Reshaping a nanobody against a MafI family immunity protein

The target is a MafI family immunity protein from Kribbella amoyensis: MWWRKRTGSARTPGRVDKVGWDDLLGRLRAVVLDVEASLAPERVQTIWELIDVGEPGIALELLCANLDDLEIEISSSTFTAIKAAGLTMQVDPSYWEVLQVAER

The starting nanobody, numbered sequentially rather than by an antibody scheme, is: QVQLVESGGGLVRTGGSLRLSCAASGSISGFIIMKWYRQAPGLQREWIATIFYNGVTSYASSVEGRFTGSRENEETVYLYLNNLEPEDTAVYYCEVLGRGTFRNYWGQGTQVTVSS

In silico complex, binder last:
Amino acid sequence: MWWRKRTGSARTPGRVDKVGWDDLLGRLRAVVLDVEASLAPERVQTIWELIDVGEPGIALELLCANLDDLEIEISSSTFTAIKAAGLTMQVDPSYWEVLQVAER
Amino acid sequence: QVQLVESGGGLVRTGGSLRLSCAASGSISGFIIMKWYRQAPGLQREWIATIFYNGVTSYASSVEGRFTGSRENEETVYLYLNNLEPEDTAVYYCEVLGRGTFRNYWGQGTQVTVSS
């Protein structure tokens, strides 16, 4: 959401250069790969579609909502990656604050 | 309870045009993805169009160039059907993934009949 409101539809958000944006998307994709076996296949496909069309914020919201709904326990490293991506994209923290994180 | 309502179907001649609409009845906080499908008698349901929240669209090859999807607002999407052919005769359905609910909803369908 934050990126679209800053206008510049053909570029990465103004505070994150192209390399930083590609790194964010790469880390988000890695999170999806890490947890996809725990989610319904059609939901995973929808998450991928959202990332691919330039909606990674909504993709993260959907990912978190499904992890929470299914009570999926995620690793500390996966949680850290979700939080970092969410902060960068200005996703509401409530999406990841409810997630179940495995004890180390 | 959220339910989708399709409308705008009807009988048209070959070469004609229709505008279908899909609107949520009930409270959702907008949609993440809205998809259009159709089902002709005796055939499997066929995906024909996707409209993403950000306005990006994609189409099945069978309708690309003739059908155009657009978002009217947070809860309403249109599908413009142009240059209709008898093979386009089907019940048209919309499916929405609601942003506020993160659940999928389907409408009951609207009949499109294209006469030669």

Every structure and binding outcome here is a computational prediction, and none comes from an experiment.

What happens in the first round with N104→W, where the binder's CDR3 asparagine hydrogen-bonds to target R43? Predicted affinity decreases, so the starting design remains the incumbent, the best so far and the basis for the next round. The tryptophan only grazes target T46, the binder shifts, and its F102 loses a backbone hydrogen bond to R43. The bulky ring probably disrupts a small polar network.

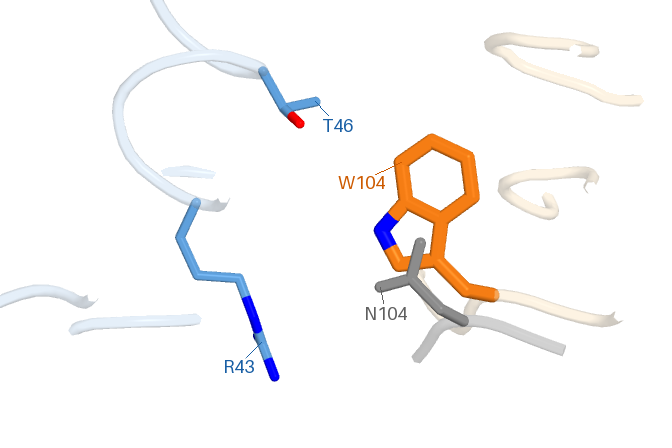
N104→W is shown near target R43 and T46, with the old side chain gray, the new one orange and target residues blue. The close-ups each come from a single predicted structure, whose polar contacts are dashed; the discussion ignores those that don't recur across predictions.

Binder S58, in CDR2, makes no lasting contact with the target. What does S58→R do? Computed binding goes up, and the substitution is kept. The arginine forms a salt bridge with target D52, suggesting that a long, positive side chain can exploit an acidic patch beyond serine's reach.

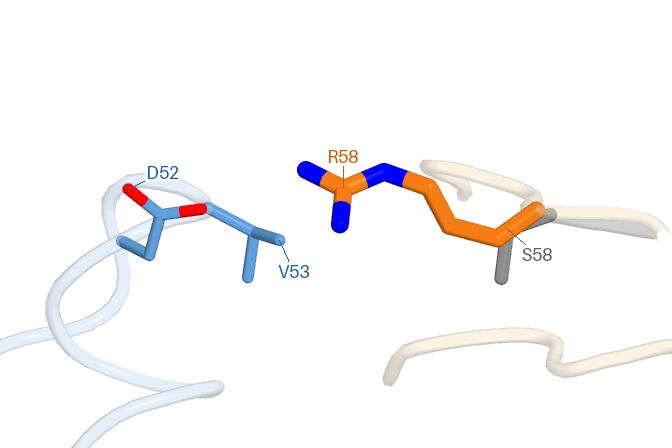
S58→R is shown with target D52 and V53.

Binder I33, in CDR1, rests on target L50, while F102, in CDR3, lies against target E61, L62, A65 and Y95 and bonds to R43 through its backbone. How do I33→L and F102→V fare together? Predicted affinity is about the same, and the incumbent stays. The leucine just brushes target T46. The valine keeps the backbone bond and meets target A65, N66 and D69, while binder F52 gains contact with L50. The new contacts may simply offset those lost.

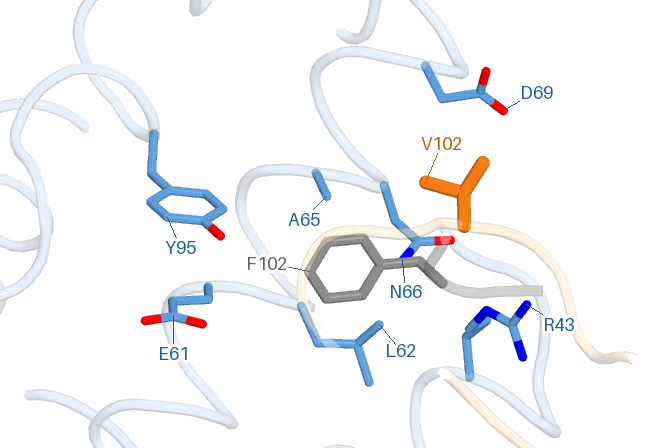
F102→V is shown among target R43, E61, L62, A65, N66, D69 and Y95.

What if I33→N replaces that same isoleucine on target L50, while Y53→S removes a CDR2 ring lying against target W3 and I58? The pair outperforms the incumbent in silico and is carried forward. The asparagine makes only faint contact with target T46, and the serine with I58, but binder F52 settles against L50. Smaller side chains may let their neighbors seat better, though the contacts explain little and neither substitution can be credited alone.

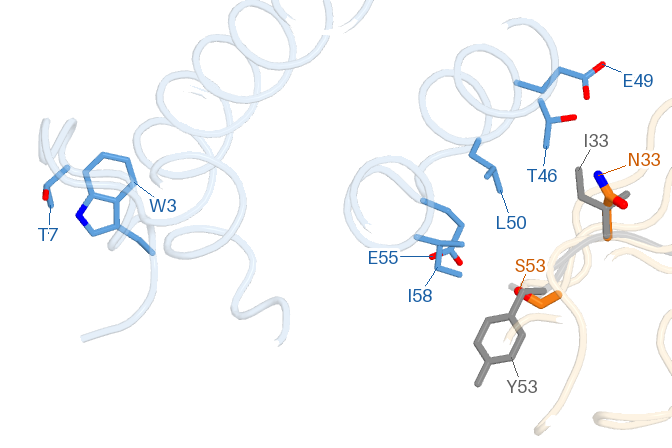
Y53→S and I33→N are shown with target residues including W3, T46, L50 and I58.

In CDR1, binder I32 sits on target L50 and I58, and in CDR3, G98 has no consistent partner. What follows from I32→Y with G98→A? Predicted affinity increases, and this design becomes the incumbent. The tyrosine retains both contacts and adds target L62, while the alanine stays off the target. Binder L97 now meets target R43 and L62, although binder F52 leaves L50, F102 leaves E61, and N54 loses a hydrogen bond to target E55. Fuller coverage of the hydrophobic patch is a plausible cause, but the alanine could also contribute by steadying CDR3.

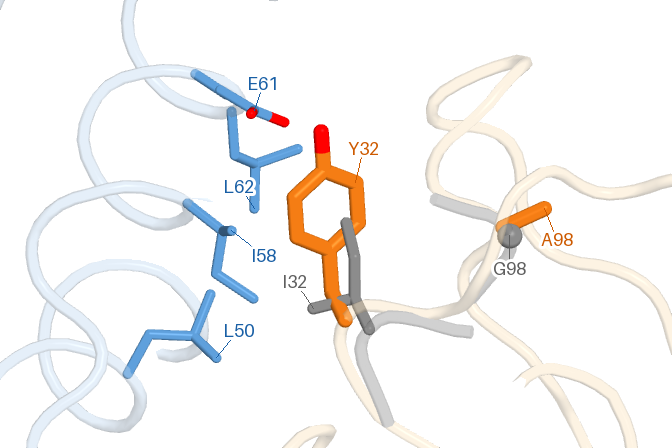
I32→Y and G98→A are shown with target L50, I58, E61 and L62.

Binder N33 now skims target T46, and binder S53 lightly touches target L50, E55 and I58. How does the model respond to N33→M with S53→D? Computed binding goes down sharply, and both are dropped. The methionine presses on T46, but the aspartate brings its negative charge close to E55, and binder L97 loses target R43. Repulsion is a likely contributor, though the methionine's share is unknown.

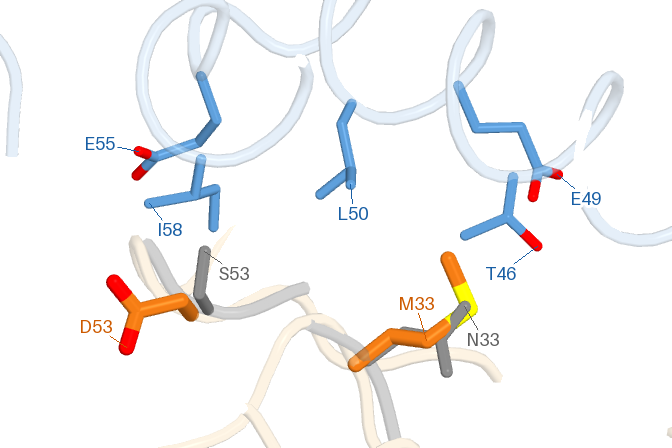
S53→D and N33→M are shown with target T46, E49, L50, E55 and I58.

Binder F31, in CDR1, has no stable target contact, while V56, in CDR2, leans on target V53. What comes of F31→P with V56→L? The variant is much less likely to bind, by the model, and is discarded. It cannot be placed reliably on the target, so there are no new contacts to interpret. Proline might distort CDR1, leucine might crowd V53, or both.

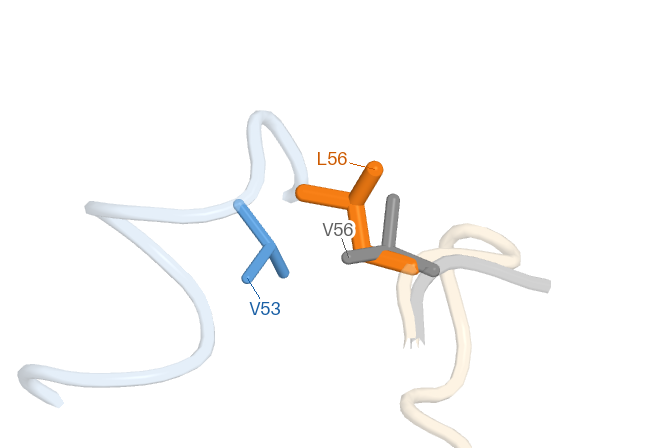
V56→L is shown near target V53, with the variant overlaid on the earlier design's pose.

How about S53→K alone, at the CDR2 serine that brushes target L50, E55 and I58? Predicted affinity decreases steeply, so serine stays. The lysine lies against I58 without forming a salt bridge to E55, and binder F52 regains target L50. These contacts do not account for the loss. Taken with the tyrosine and aspartate variants, the result suggests a preference for something small and uncharged.

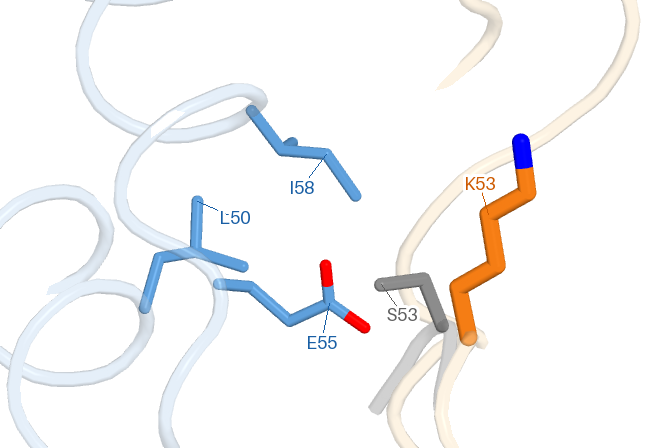
S53→K is shown with target L50, E55 and I58.

What does F31→G do by itself, given that this CDR1 phenylalanine has no regular partner on the target? It makes a far poorer predicted binder, and the incumbent holds. Glycine finds no partner either, yet the binder moves on the target. F31 may support the loop that presents its neighbor Y32, a job that neither flexible glycine nor constrained proline would do.

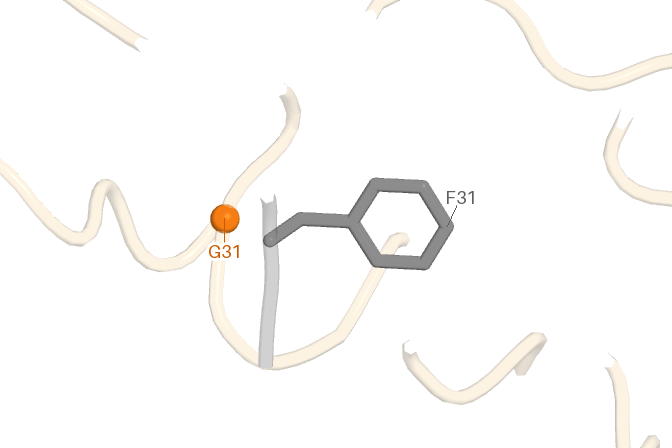
F31→G is shown with no target residue close enough to draw.

Binder F52, in CDR2, covers target E49 and V53, and binder F102 now touches target A65 and D69 while keeping its backbone bond to R43. Where do F52→H and F102→R lead? The pair underperforms badly in silico and is set aside. Histidine preserves both contacts, but arginine keeps only A65, with no salt bridge to D69. Losing the R43 bond may matter most, although this round cannot separate the two substitutions.

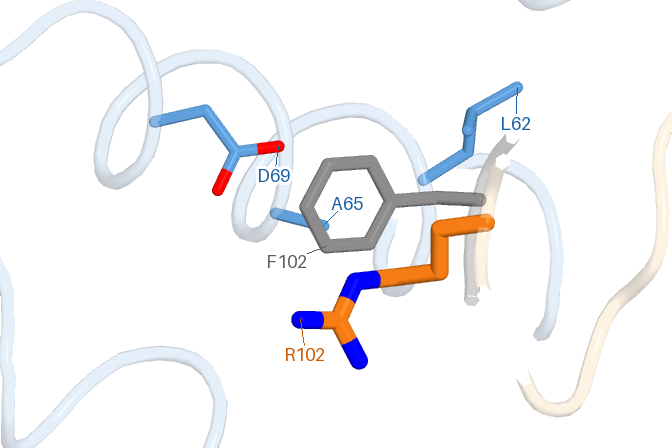
F102→R is shown with target L62, A65 and D69.

In the incumbent, binder R58 makes only glancing contact with target E49, D52 and V53. What is the effect of R58→K? Computed binding is essentially unchanged, and arginine is retained. The lysine just reaches V53. This suggests that positive charge near the acidic patch matters more than one particular salt bridge.

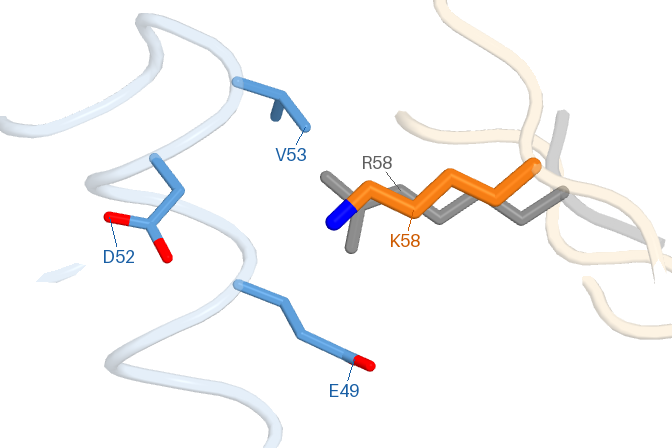
R58→K is shown with target E49, D52 and V53.

Binder Y32 spans target L50, I58 and L62. How does Y32→D compare? Predicted affinity decreases greatly, and the tyrosine stays. No dependable bound arrangement emerges. Aspartate probably fails on two counts, being too short to cover the patch and costly to strip of water beside nonpolar side chains.

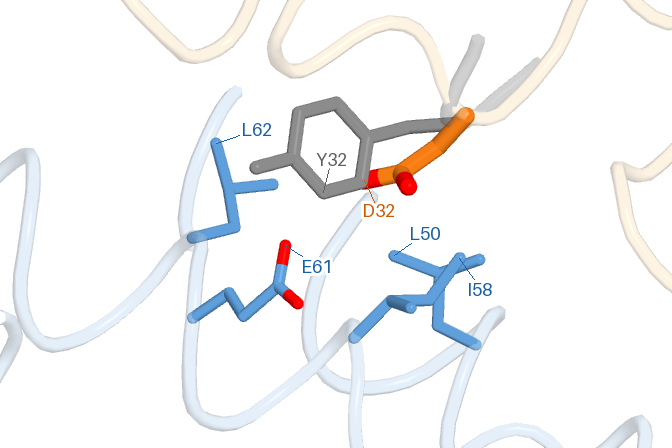
Y32→D is shown with target L50, I58, E61 and L62, with the variant overlaid on the earlier design's pose.

What results from N33→H with R58→E, where the binder's asparagine grazes target T46 and its arginine skirts target E49, D52 and V53? The design is less likely to bind, by the model, and is not kept. Histidine rests against T46, while glutamate sits close to the similarly charged E49. Repulsion would fit the preference for arginine or lysine here, though the histidine may also play a part.

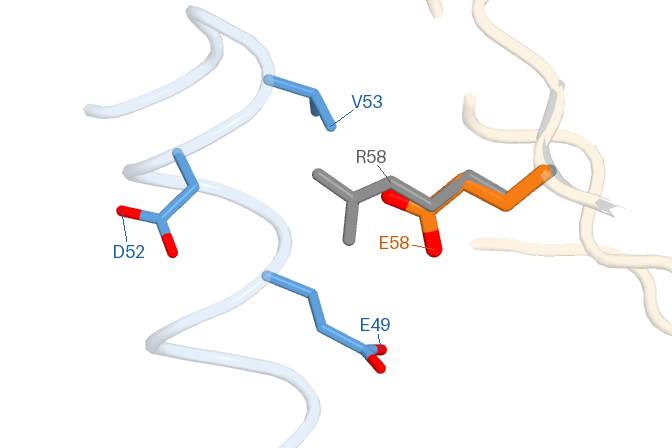
R58→E is shown with target E49, D52 and V53.

Suppose Y32→D is combined with V56→L, changing the binder's contact with target L50, I58 and L62 as well as that with target V53. What then? Computed binding goes down a long way, leaving the incumbent in place. Again the model finds no trustworthy placement. The aspartate did this alone, so the round says little about leucine beyond its failure to compensate.

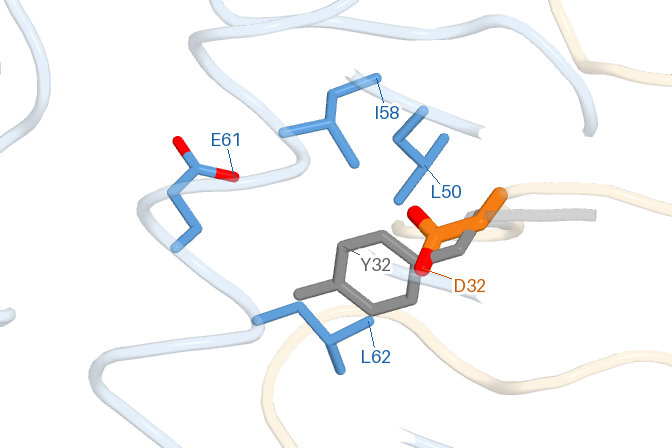
Y32→D is shown with target L50, I58, E61 and L62.

In CDR3, binder R99 forms a salt bridge with target E61, and N104 hydrogen-bonds to target R43. What do R99→Y and N104→Y produce? The result is a much poorer predicted binder, and neither is adopted. Y99 hydrogen-bonds to target Y95, while Y104 lies against target E42 and R43 and bonds to T46. The binder shifts: its F52 gains target L50 and its N54 bonds to E55, but its Y32 loses L50 and its L97 loses R43. The added contacts apparently cannot replace the original polar pairings and fit.

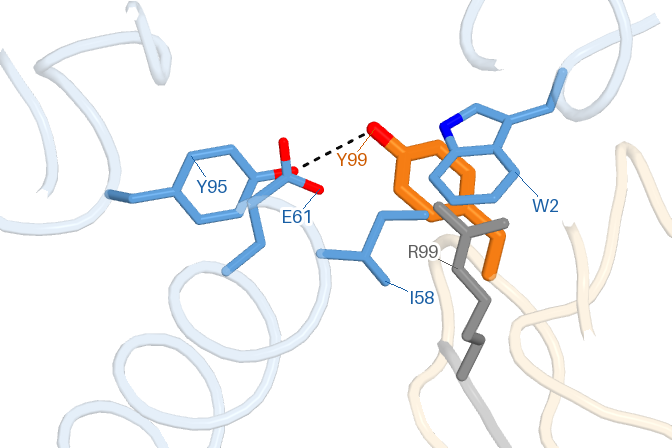
R99→Y is shown with target W2, I58, E61 and Y95.

With binder Y32 on target L50, I58 and L62, and binder V56 on target V53, how do Y32→H and V56→Y perform? They underperform in silico by a wide margin and are rejected. The bound position is too uncertain to assign contacts. Histidine may be too polar for the patch, or tyrosine too large for the valine's place.

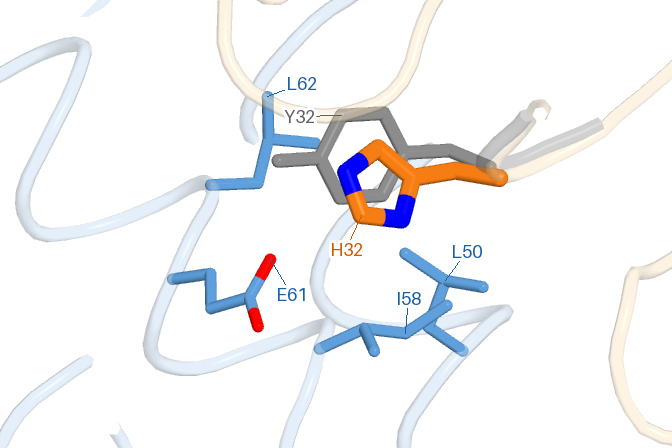
Y32→H is shown with target L50, I58, E61 and L62, with the variant overlaid on the earlier design's pose.

Binder N54, in CDR2, hydrogen-bonds to the backbone of target V53 and touches E55, while binder V56 also meets V53. What happens with N54→I and V56→Y? Predicted affinity decreases markedly, and the incumbent stands. Isoleucine still touches E55 and tyrosine still touches V53, but the hydrogen bond is gone, since isoleucine's side chain cannot make one. That loss is a plausible cause, possibly compounded by the tyrosine's bulk.

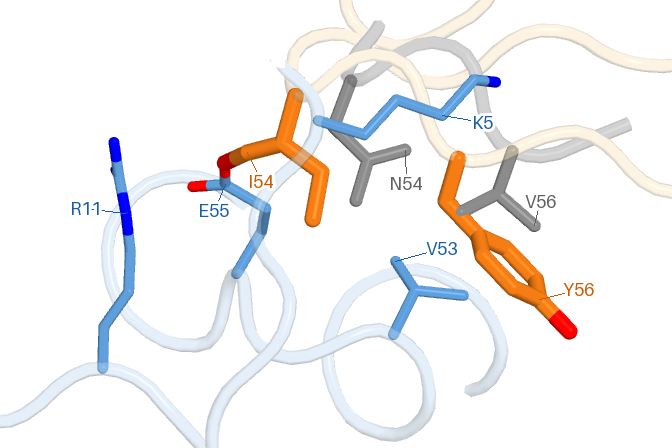
N54→I and V56→Y are shown with target K5, R11, V53 and E55.

How does the binder fare with Y32→L, over target L50, I58 and L62, together with V56→F, beside target V53? Computed binding goes down, and the pair is not kept. Both new residues retain their predecessors' partners. Binder F102 gains target E61 and L62, while L97 loses target R43. The milder decline than in the designs with D32 or H32 suggests that leucine suits the nonpolar patch better, though either substitution could cause the remaining loss.

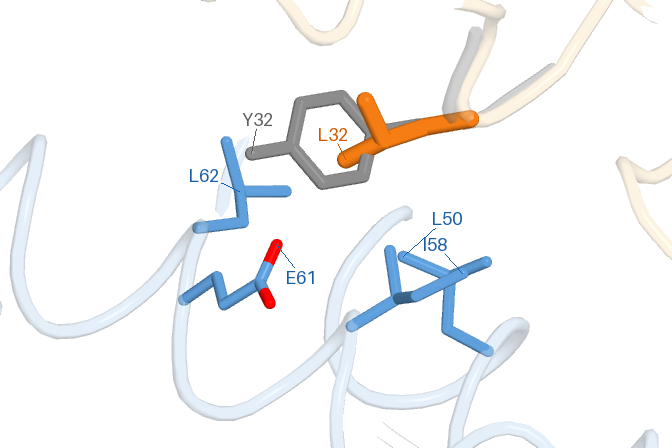
Y32→L is shown with target L50, I58, E61 and L62.

The best design overall is the incumbent from the fifth round, carrying I32→Y, I33→N, Y53→S, S58→R and G98→A. It is a far better predicted binder than the start, and its interface is modelled with confidence. Its sequence is: QVQLVESGGGLVRTGGSLRLSCAASGSISGFYNMKWYRQAPGLQREWIATIFSNGVTRYASSVEGRFTGSRENEETVYLYLNNLEPEDTAVYYCEVLARGTFRNYWGQGTQVTVSS

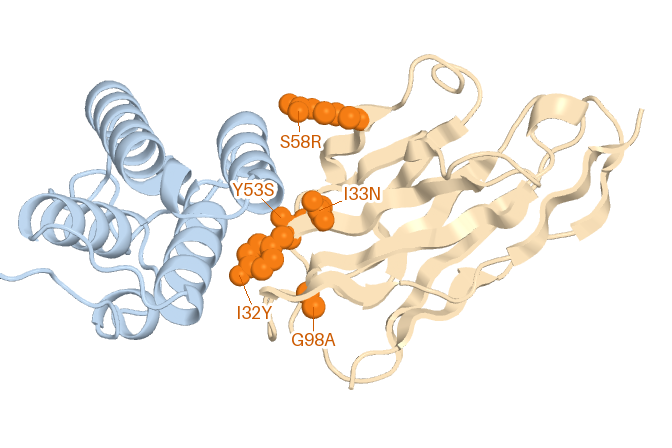
The whole final complex is shown with the target pale blue, the binder pale orange and the side chains that differ from the start as orange spheres.

The predictions favor a binder that covers the hydrophobic patch on this target's helices and matches the charges around it. Binder position 32 wants a large side chain with ample nonpolar surface over target L50, I58 and L62, with tyrosine in the best design and binder L97 adding contact at L62 and R43. In CDR2, aromatic F52, hydrogen-bonding N54 and compact V56 surround target V53. A small neutral residue is favored at binder position 53, and arginine or lysine at 58, near target E49 and D52. In CDR3, R99 and R103 pair with target E61 and D69 respectively, N104 and the backbone of F102 hold target R43, and the F102 ring rests by A65 and D69.

The predictions disfavor acidic residues at binder positions 32, 53 and 58, lysine at 53, large aromatics at 104, and glycine or proline in place of F31, even though it makes no steady contact with the target. Designs with anything larger than valine at 56 also lose predicted affinity. That warning, like those about acids at 53 and 58 and proline at 31, rests only on paired substitutions.